# Tuning a nanobody against a phage glutaredoxin

The surface covered by this nanobody was a helix face and its neighbouring loops on a glutaredoxin domain-containing protein from unclassified Caudoviricetes. All structures and binding effects here were computed, and none was measured.

Target sequence: MKALIYSKQLCNYCVKAKALLEERGVSFELVDCTFSTELTKEMMNRSGQKTFPQIFLDGVHIGGCDDLVALDQSGGLIAG

Starting nanobody: QVQLQESGGGLVQAGGSLRLSCAVSGSTVSEYDMDWYRQAPGKQRELVASLESGGSIFYADSVKGRFTITRDNAKNTVYLQMNSLKPEDTAVYYCHADTGSYSGSPGEPQYWGQGTQVTVSS

In silico complex, binder last:
Amino acid sequence: MKALIYSKQLCNYCVKAKALLEERGVSFELVDCTFSTELTKEMMNRSGQKTFPQIFLDGVHIGGCDDLVALDQSGGLIAG
Amino acid sequence: QVQLQESGGGLVQAGGSLRLSCAVSGSTVSEYDMDWYRQAPGKQRELVASLESGGSIFYADSVKGRFTITRDNAKNTVYLQMNSLKPEDTAVYYCHADTGSYSGSPGEPQYWGQGTQVTVSS
């Protein structure tokens, strides 16, 4: 499975989500929105949310950090 | 104790217009990023429009050009003018306020209204 994470600098939940993906060996692309209004608008349109992080797994929106943690607790994060 | 009270929802024919109001009490509306979300039956709540305290505005692509968010500081109220309504706009609409972070920090205050139903008939 491959993740895409919309993230910002100085974002504790973003750090936590990234660390969880790394710990589970999930390949991911990081989209840094810190200095880009356009990437932030892209995130908001794709997710329907305005908070960070927002995480997609194989193109499917999972939600934010808490949603990723919940998915992990159910065994849904698969290395690759 | 900040409270948000939505009003202005109802039943309207497709192509019609409604204006939603969100009255803010317990604080000054201009101190917050003010947002409208909506939730259709069986769907997740989604951001519709956002007005940052600094004046920047976001609209979801599905409503851009049809909806307008505004703020009246004298009335301490935020509005959502909804024009050219479609059946797909049918949802409960929620007013939301936060302190202007796109990063959700633990303990950052945010407030929700109770919601107002908008139903667009074909």

Numbering runs sequentially along each chain, without an antibody scheme. Initially, binder Phe58 in CDR2 rested on the target's helical Lys41, Met44 and Asn45, while binder Asp35 and Asp98 formed salt bridges to target Lys50. Framework residues Arg45, Leu47 and Asp61 hydrogen-bonded to target Gln49, Gly48 and Asn45, respectively. In CDR3, Tyr102 lay against target Thr40, Met44, Lys50 and Phe52, and Ser103 against target Cys11. All mutations were in the binder.

## Phe58Trp

Predicted affinity decreased after Phe58Trp, relative to the starting nanobody. Phenylalanine had covered target Lys41, Met44 and Asn45, whereas the tryptophan variant could not be placed reliably. The larger ring may have fitted the helix poorly. The original remained the working design.

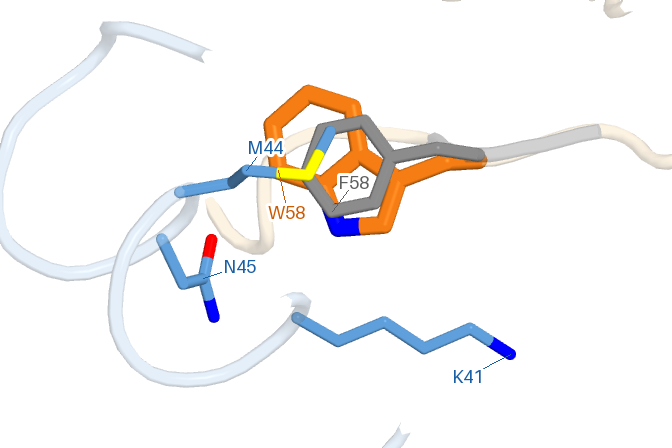
Phe58Trp, with the old side chain gray, the new one orange, and target Lys41, Met44 and Asn45 blue. Dashes in these pictures mark polar contacts in a single prediction; the text counts only contacts that most of the models share.

## Asp33Arg and Ser103Gln

The modelled outcome of Asp33Arg with Ser103Gln was a large loss of binding. Asp33 had grazed target Lys50 and Ser103 had contacted target Cys11, but no dependable complex emerged afterwards. Arginine might have repelled the lysine, or glutamine crowded the interface. Neither was kept.

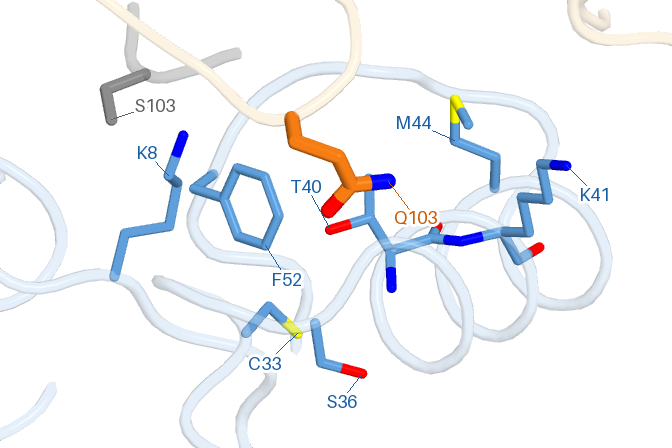
Ser103Gln, overlaid on the earlier pose, with target residues including Lys8, Thr40 and Phe52.

## Glu31Leu and Ser103Asn

Predicted affinity for the Glu31Leu, Ser103Asn variant went up. Position 31 in CDR1 made no consistent contact either way. Asn103 only brushed target Cys11, Thr51 and Phe52, and binder Tyr102 lost its packing against target Lys50 and Phe52, so the contacts did not explain the gain. Both mutations entered the working design.

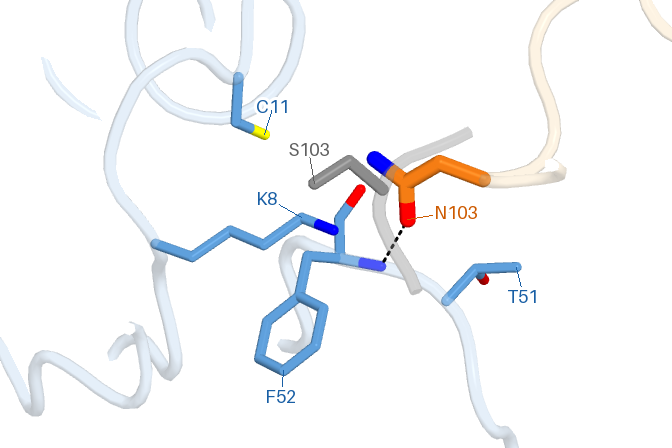
Ser103Asn beside target Lys8, Cys11, Thr51 and Phe52.

## Asp35Ala and Phe58Tyr

The takeaway for Asp35Ala with Phe58Tyr was that predicted binding deteriorated sharply. Alanine removed the CDR1 carboxylate that had paired with target Lys50, while tyrosine added a hydroxyl to the ring facing the target helix. Either could have hurt. The variant had no trustworthy placement and was dropped.

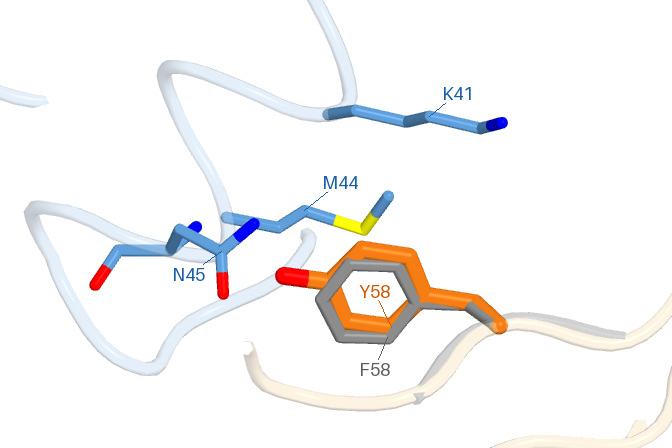
Phe58Tyr, superimposed on the earlier pose, with target Lys41, Met44 and Asn45.

## Asp98Tyr

The computed binding call for Asp98Tyr was a large loss. The salt bridge from this CDR3 position to target Lys50 disappeared, and tyrosine found no lasting contact. Binder Asp33 gained a salt bridge and binder Ser50 a hydrogen bond to that lysine, so it still had partners, suggesting that the ring's bulk was the trouble. The mutation was discarded.

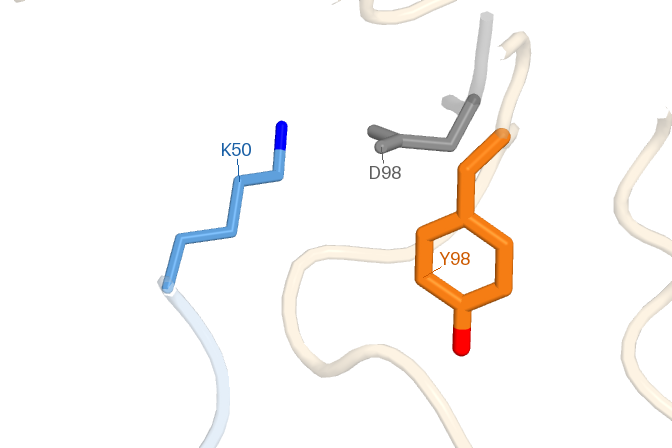
Asp98Tyr near target Lys50.

## Asp35Pro and Phe58Leu

The binder bearing Asp35Pro and Phe58Leu was predicted to stick far worse than the working design. Proline could not replace the salt bridge to target Lys50 and may have distorted its strand, while leucine offered the target helix no flat ring. With the binding geometry unresolved, blame could not be divided. Both were dropped.

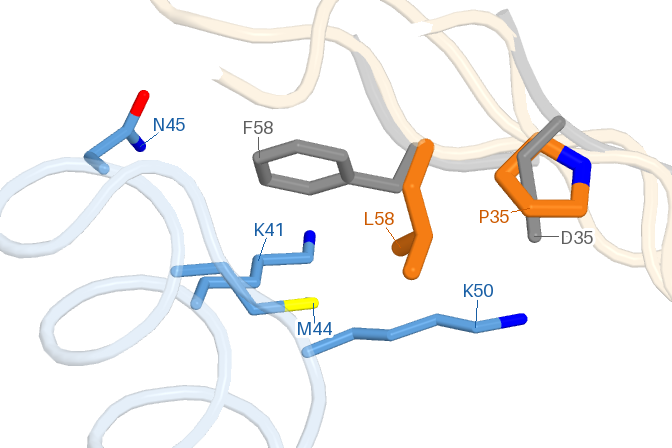
Asp35Pro and Phe58Leu, overlaid on the earlier pose, with target Lys41, Met44, Asn45 and Lys50.

## Ser53Thr and Asn103Ser

Against the working design, computed affinity decreased following Ser53Thr and Asn103Ser. Position 53 in CDR2 had no stable contact before or after. Position 103 traded light contact with target Cys11, Thr51 and Phe52 for a graze of target Lys8. That made the reversion the likelier cause, though this step did not isolate it. Asn103 and Ser53 stayed.

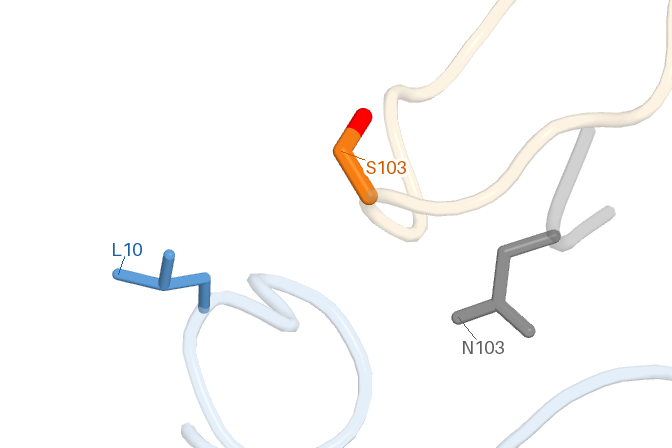
Asn103Ser and target Leu10, with the old binder overlaid on the new pose.

## Ser105Tyr

For predicted engagement of the target, the outcome of Ser105Tyr was an improvement. This CDR3 serine had scarcely reached target Tyr13. Tyrosine lay against the target's helical Asn12 and Tyr13 and hydrogen-bonded to the Asn12 backbone. Binder Asn103 also settled onto target Thr51 and Phe52, suggesting that the new anchor steadied the loop. Tyr105 joined the working design.

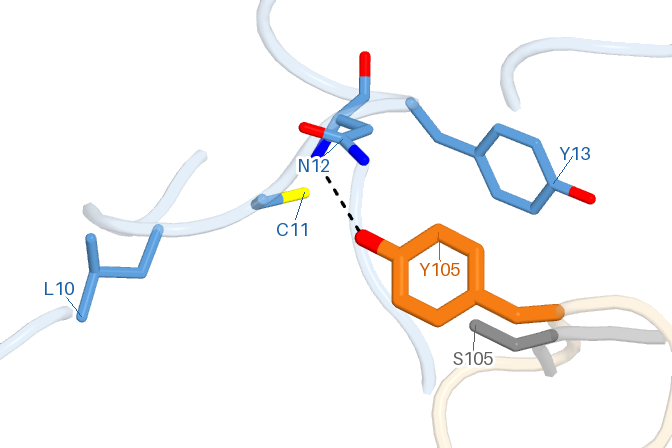
Ser105Tyr with target Leu10, Cys11, Asn12 and Tyr13.

## Asp33Lys and Phe58Lys

Predicted affinity for the Asp33Lys, Phe58Lys variant went down steeply. One new lysine replaced an acid near target Lys50, and the other replaced the ring on target Lys41, Met44 and Asn45. Charge repulsion and lost packing were plausible causes, although there was no reliable structure to check. The pair was set aside.

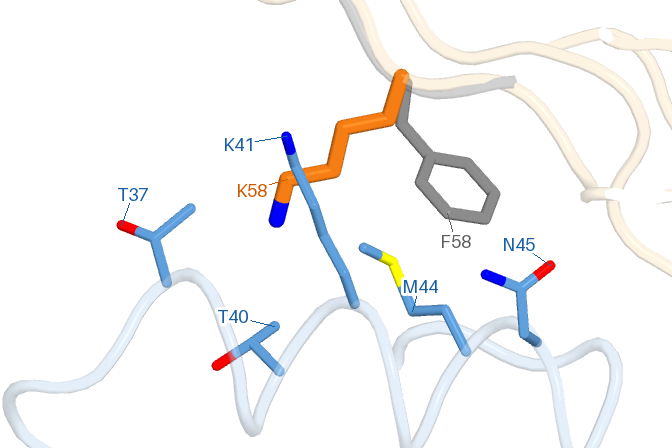
Phe58Lys, placed on the earlier pose, with target residues including Lys41, Met44 and Asn45.

## Asn103Ser and Tyr105Ala

For Asn103Ser with Tyr105Ala, the takeaway was that modelled binding deteriorated. Asn103 had packed against target Thr51 and Phe52 and hydrogen-bonded to the Phe52 backbone, while serine only skimmed them. Alanine lost the bond to target Asn12 and just grazed Tyr13. Binder Tyr102 shifted from target Thr51 back to Lys50 and Phe52, apparently without compensating. The working design stood.

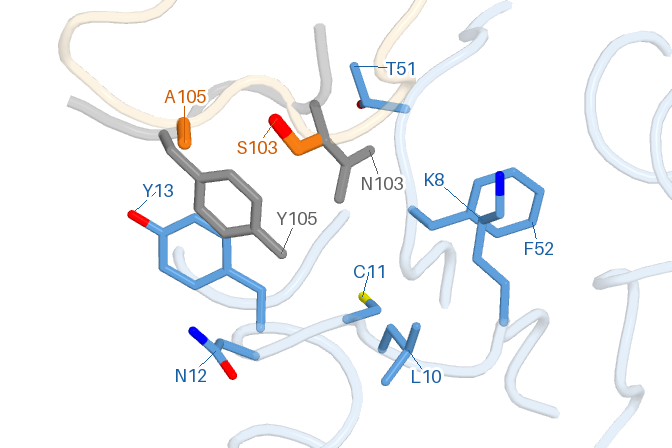
Asn103Ser and Tyr105Ala with target residues including Asn12, Tyr13, Thr51 and Phe52.

## Phe58Val and His96Gln

The binding call for Phe58Val with His96Gln was a heavy predicted loss. Valine was probably too short to cover the target helix as phenylalanine had. His96 in CDR3 had only brushed target Lys50, but its replacement could also have mattered. The variant could not be positioned with confidence and was rejected.

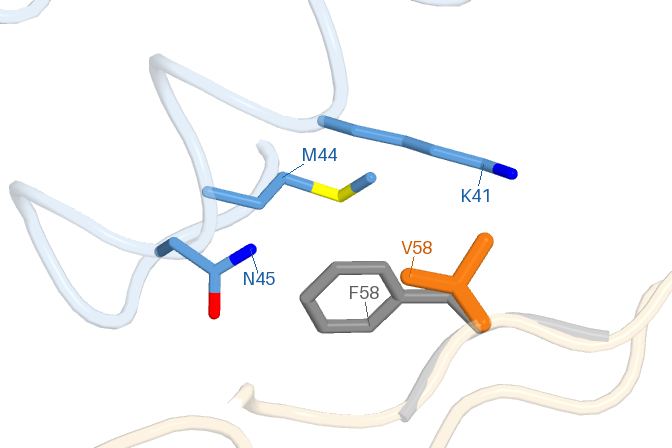
Phe58Val, overlaid on the earlier pose, with target Lys41, Met44 and Asn45.

## Asn103Ser and Tyr105Val

The binder bearing Asn103Ser and Tyr105Val was expected to stick much worse than the working design. Ser103 left target Thr51 and Phe52 for faint contact with Leu10, Val105 lost hold of target Asn12 and Tyr13, and binder Tyr102 no longer packed against target Thr51. Binder Leu47 did gain contact with target Gly48. Valine fared worse than alanine in the same background, perhaps because its branching strained the loop. Neither mutation was retained.

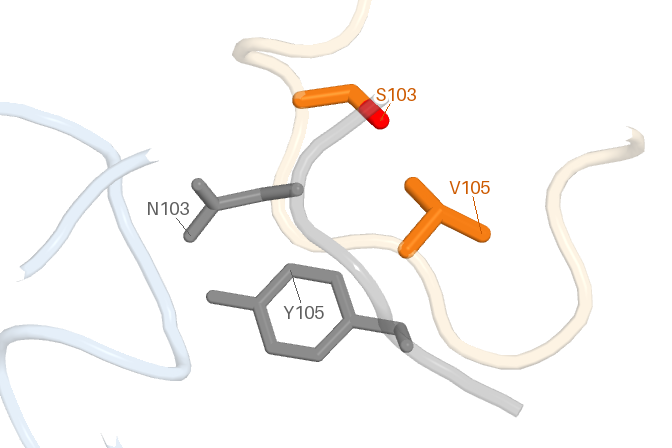
Asn103Ser and Tyr105Val, with the old binder overlaid on the new pose and no target residue near enough to draw.

## Phe58Ile and Tyr102Asp

Modelled affinity decreased greatly from that of the working design following Phe58Ile and Tyr102Asp. This step removed two aromatic rings, one from the target helix and one from target Thr51. Lost packing at either site could have been responsible, and no credible complex remained. Both rings were kept.

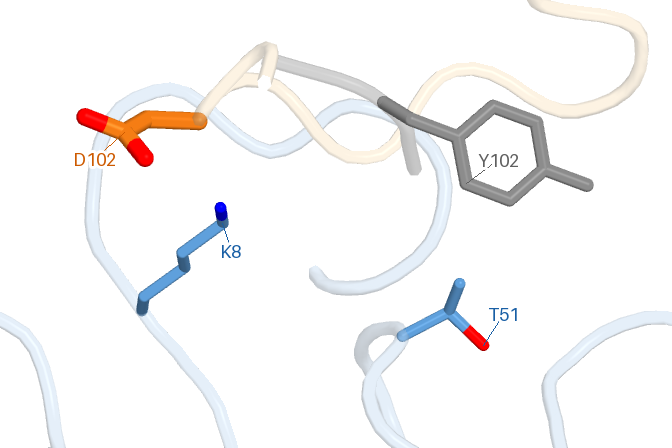
Tyr102Asp, superimposed on the earlier pose, with target Lys8 and Thr51.

## Ser50Leu and Tyr105Phe

The predicted outcome of Ser50Leu with Tyr105Phe was a loss of binding. Leucine in CDR2 packed against target Lys50, which serine had only grazed. Phe105 lacked the hydrogen bond to target Asn12 and merely skimmed Asn12 and Tyr13, while binder Asn103 lost its packing against target Thr51 and Phe52. This hinted that the hydroxyl secured CDR3, although leucine may have shared the blame. Both were discarded.

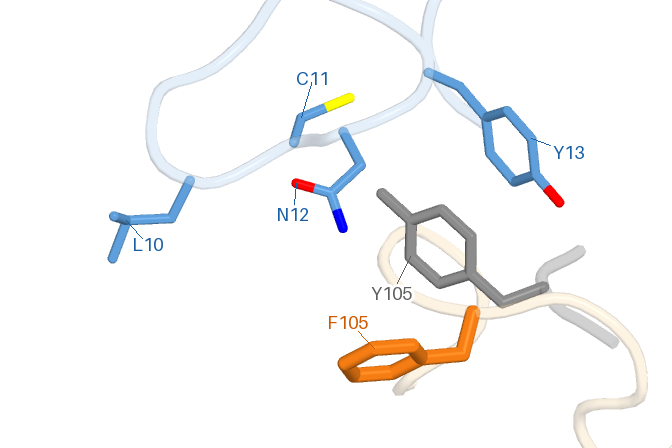
Tyr105Phe with target Leu10, Cys11, Asn12 and Tyr13.

## Asp98Ser and Gln110His

Predicted affinity for the Asp98Ser, Gln110His variant went up. Ser98 exchanged a salt bridge for marginal contact with target Lys50, position 110 in CDR3 made no persistent contact either way, and binder Leu47 gained packing against target Gly48. These contacts did not clearly explain the result. Possibly a second acid beside the lysine had cost more to desolvate than it repaid. Both mutations were carried forward.

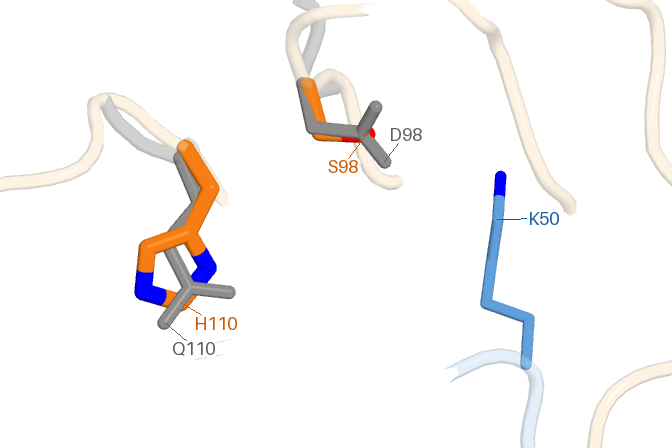
Asp98Ser and Gln110His with target Lys50.

## Asp35Leu and Pro106Gly

The takeaway for Asp35Leu with Pro106Gly was that computed binding deteriorated badly. Leucine removed the remaining salt bridge to target Lys50. Pro106 had lightly touched target Tyr13, and glycine may have loosened CDR3. The variant lacked a convincing bound position and was dropped.

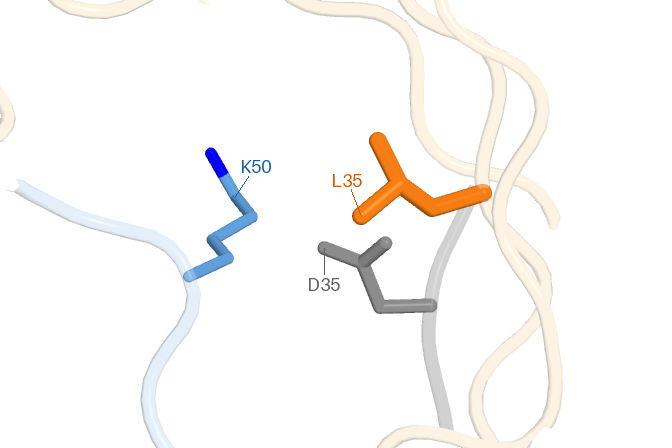
Asp35Leu near target Lys50.

## Ser50Pro

The modelled binding call for Ser50Pro was a large loss. By this step binder Ser50 was hydrogen-bonding to target Lys50, whereas proline made no consistent contact. Binder Ser98 picked up a hydrogen bond to the lysine, so backbone strain in CDR2 may have mattered alongside the lost hydroxyl. Serine stayed.

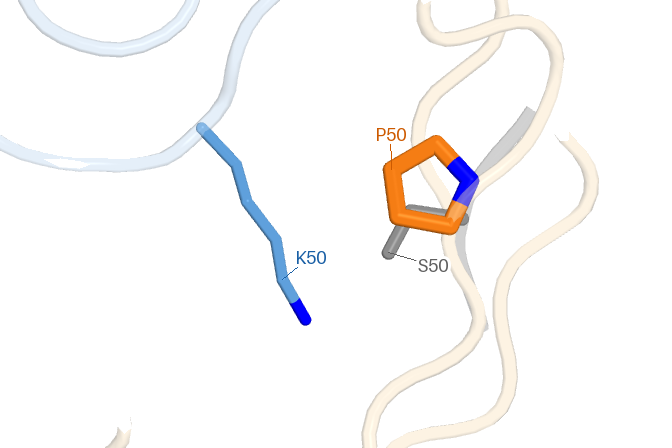
Ser50Pro near target Lys50.

## The best design and what this target wants

The best design carried Glu31Leu, Asp98Ser, Ser103Asn, Ser105Tyr and Gln110His. It was predicted to bind far better than the start, with a confidently modelled interface.

Final sequence: QVQLQESGGGLVQAGGSLRLSCAVSGSTVSLYDMDWYRQAPGKQRELVASLESGGSIFYADSVKGRFTITRDNAKNTVYLQMNSLKPEDTAVYYCHASTGSYNGYPGEPHYWGQGTQVTVSS

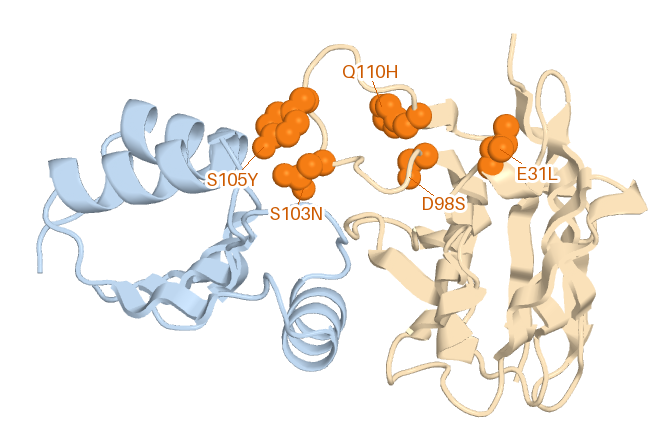
The final complex, with the target pale blue, the binder pale orange and the mutated side chains as orange spheres.

The predictions favored meeting target Lys50 with an acid at binder position 35 and small polar serines at 50 and 98. On the target's Lys41, Met44 and Asn45 helix they favored Phe58, supported by framework Leu47 and Asp61, with Arg45 on the adjoining loop. Every variant replacing Asp35 or Phe58 fared worse, though only Phe58Trp was tested alone.

In CDR3 they favored Tyr102 against target Thr51, Asn103 against target Thr51 and Phe52, and a hydroxyl-bearing ring at 105 reaching target Asn12 and Tyr13. Ser105Tyr was the only gain traced to a single mutation.

The predictions argued against a bulky ring at binder position 98 and proline at 50. With the caution due to paired mutations, they also discouraged positive charge at 33 or 58 and small side chains at 105.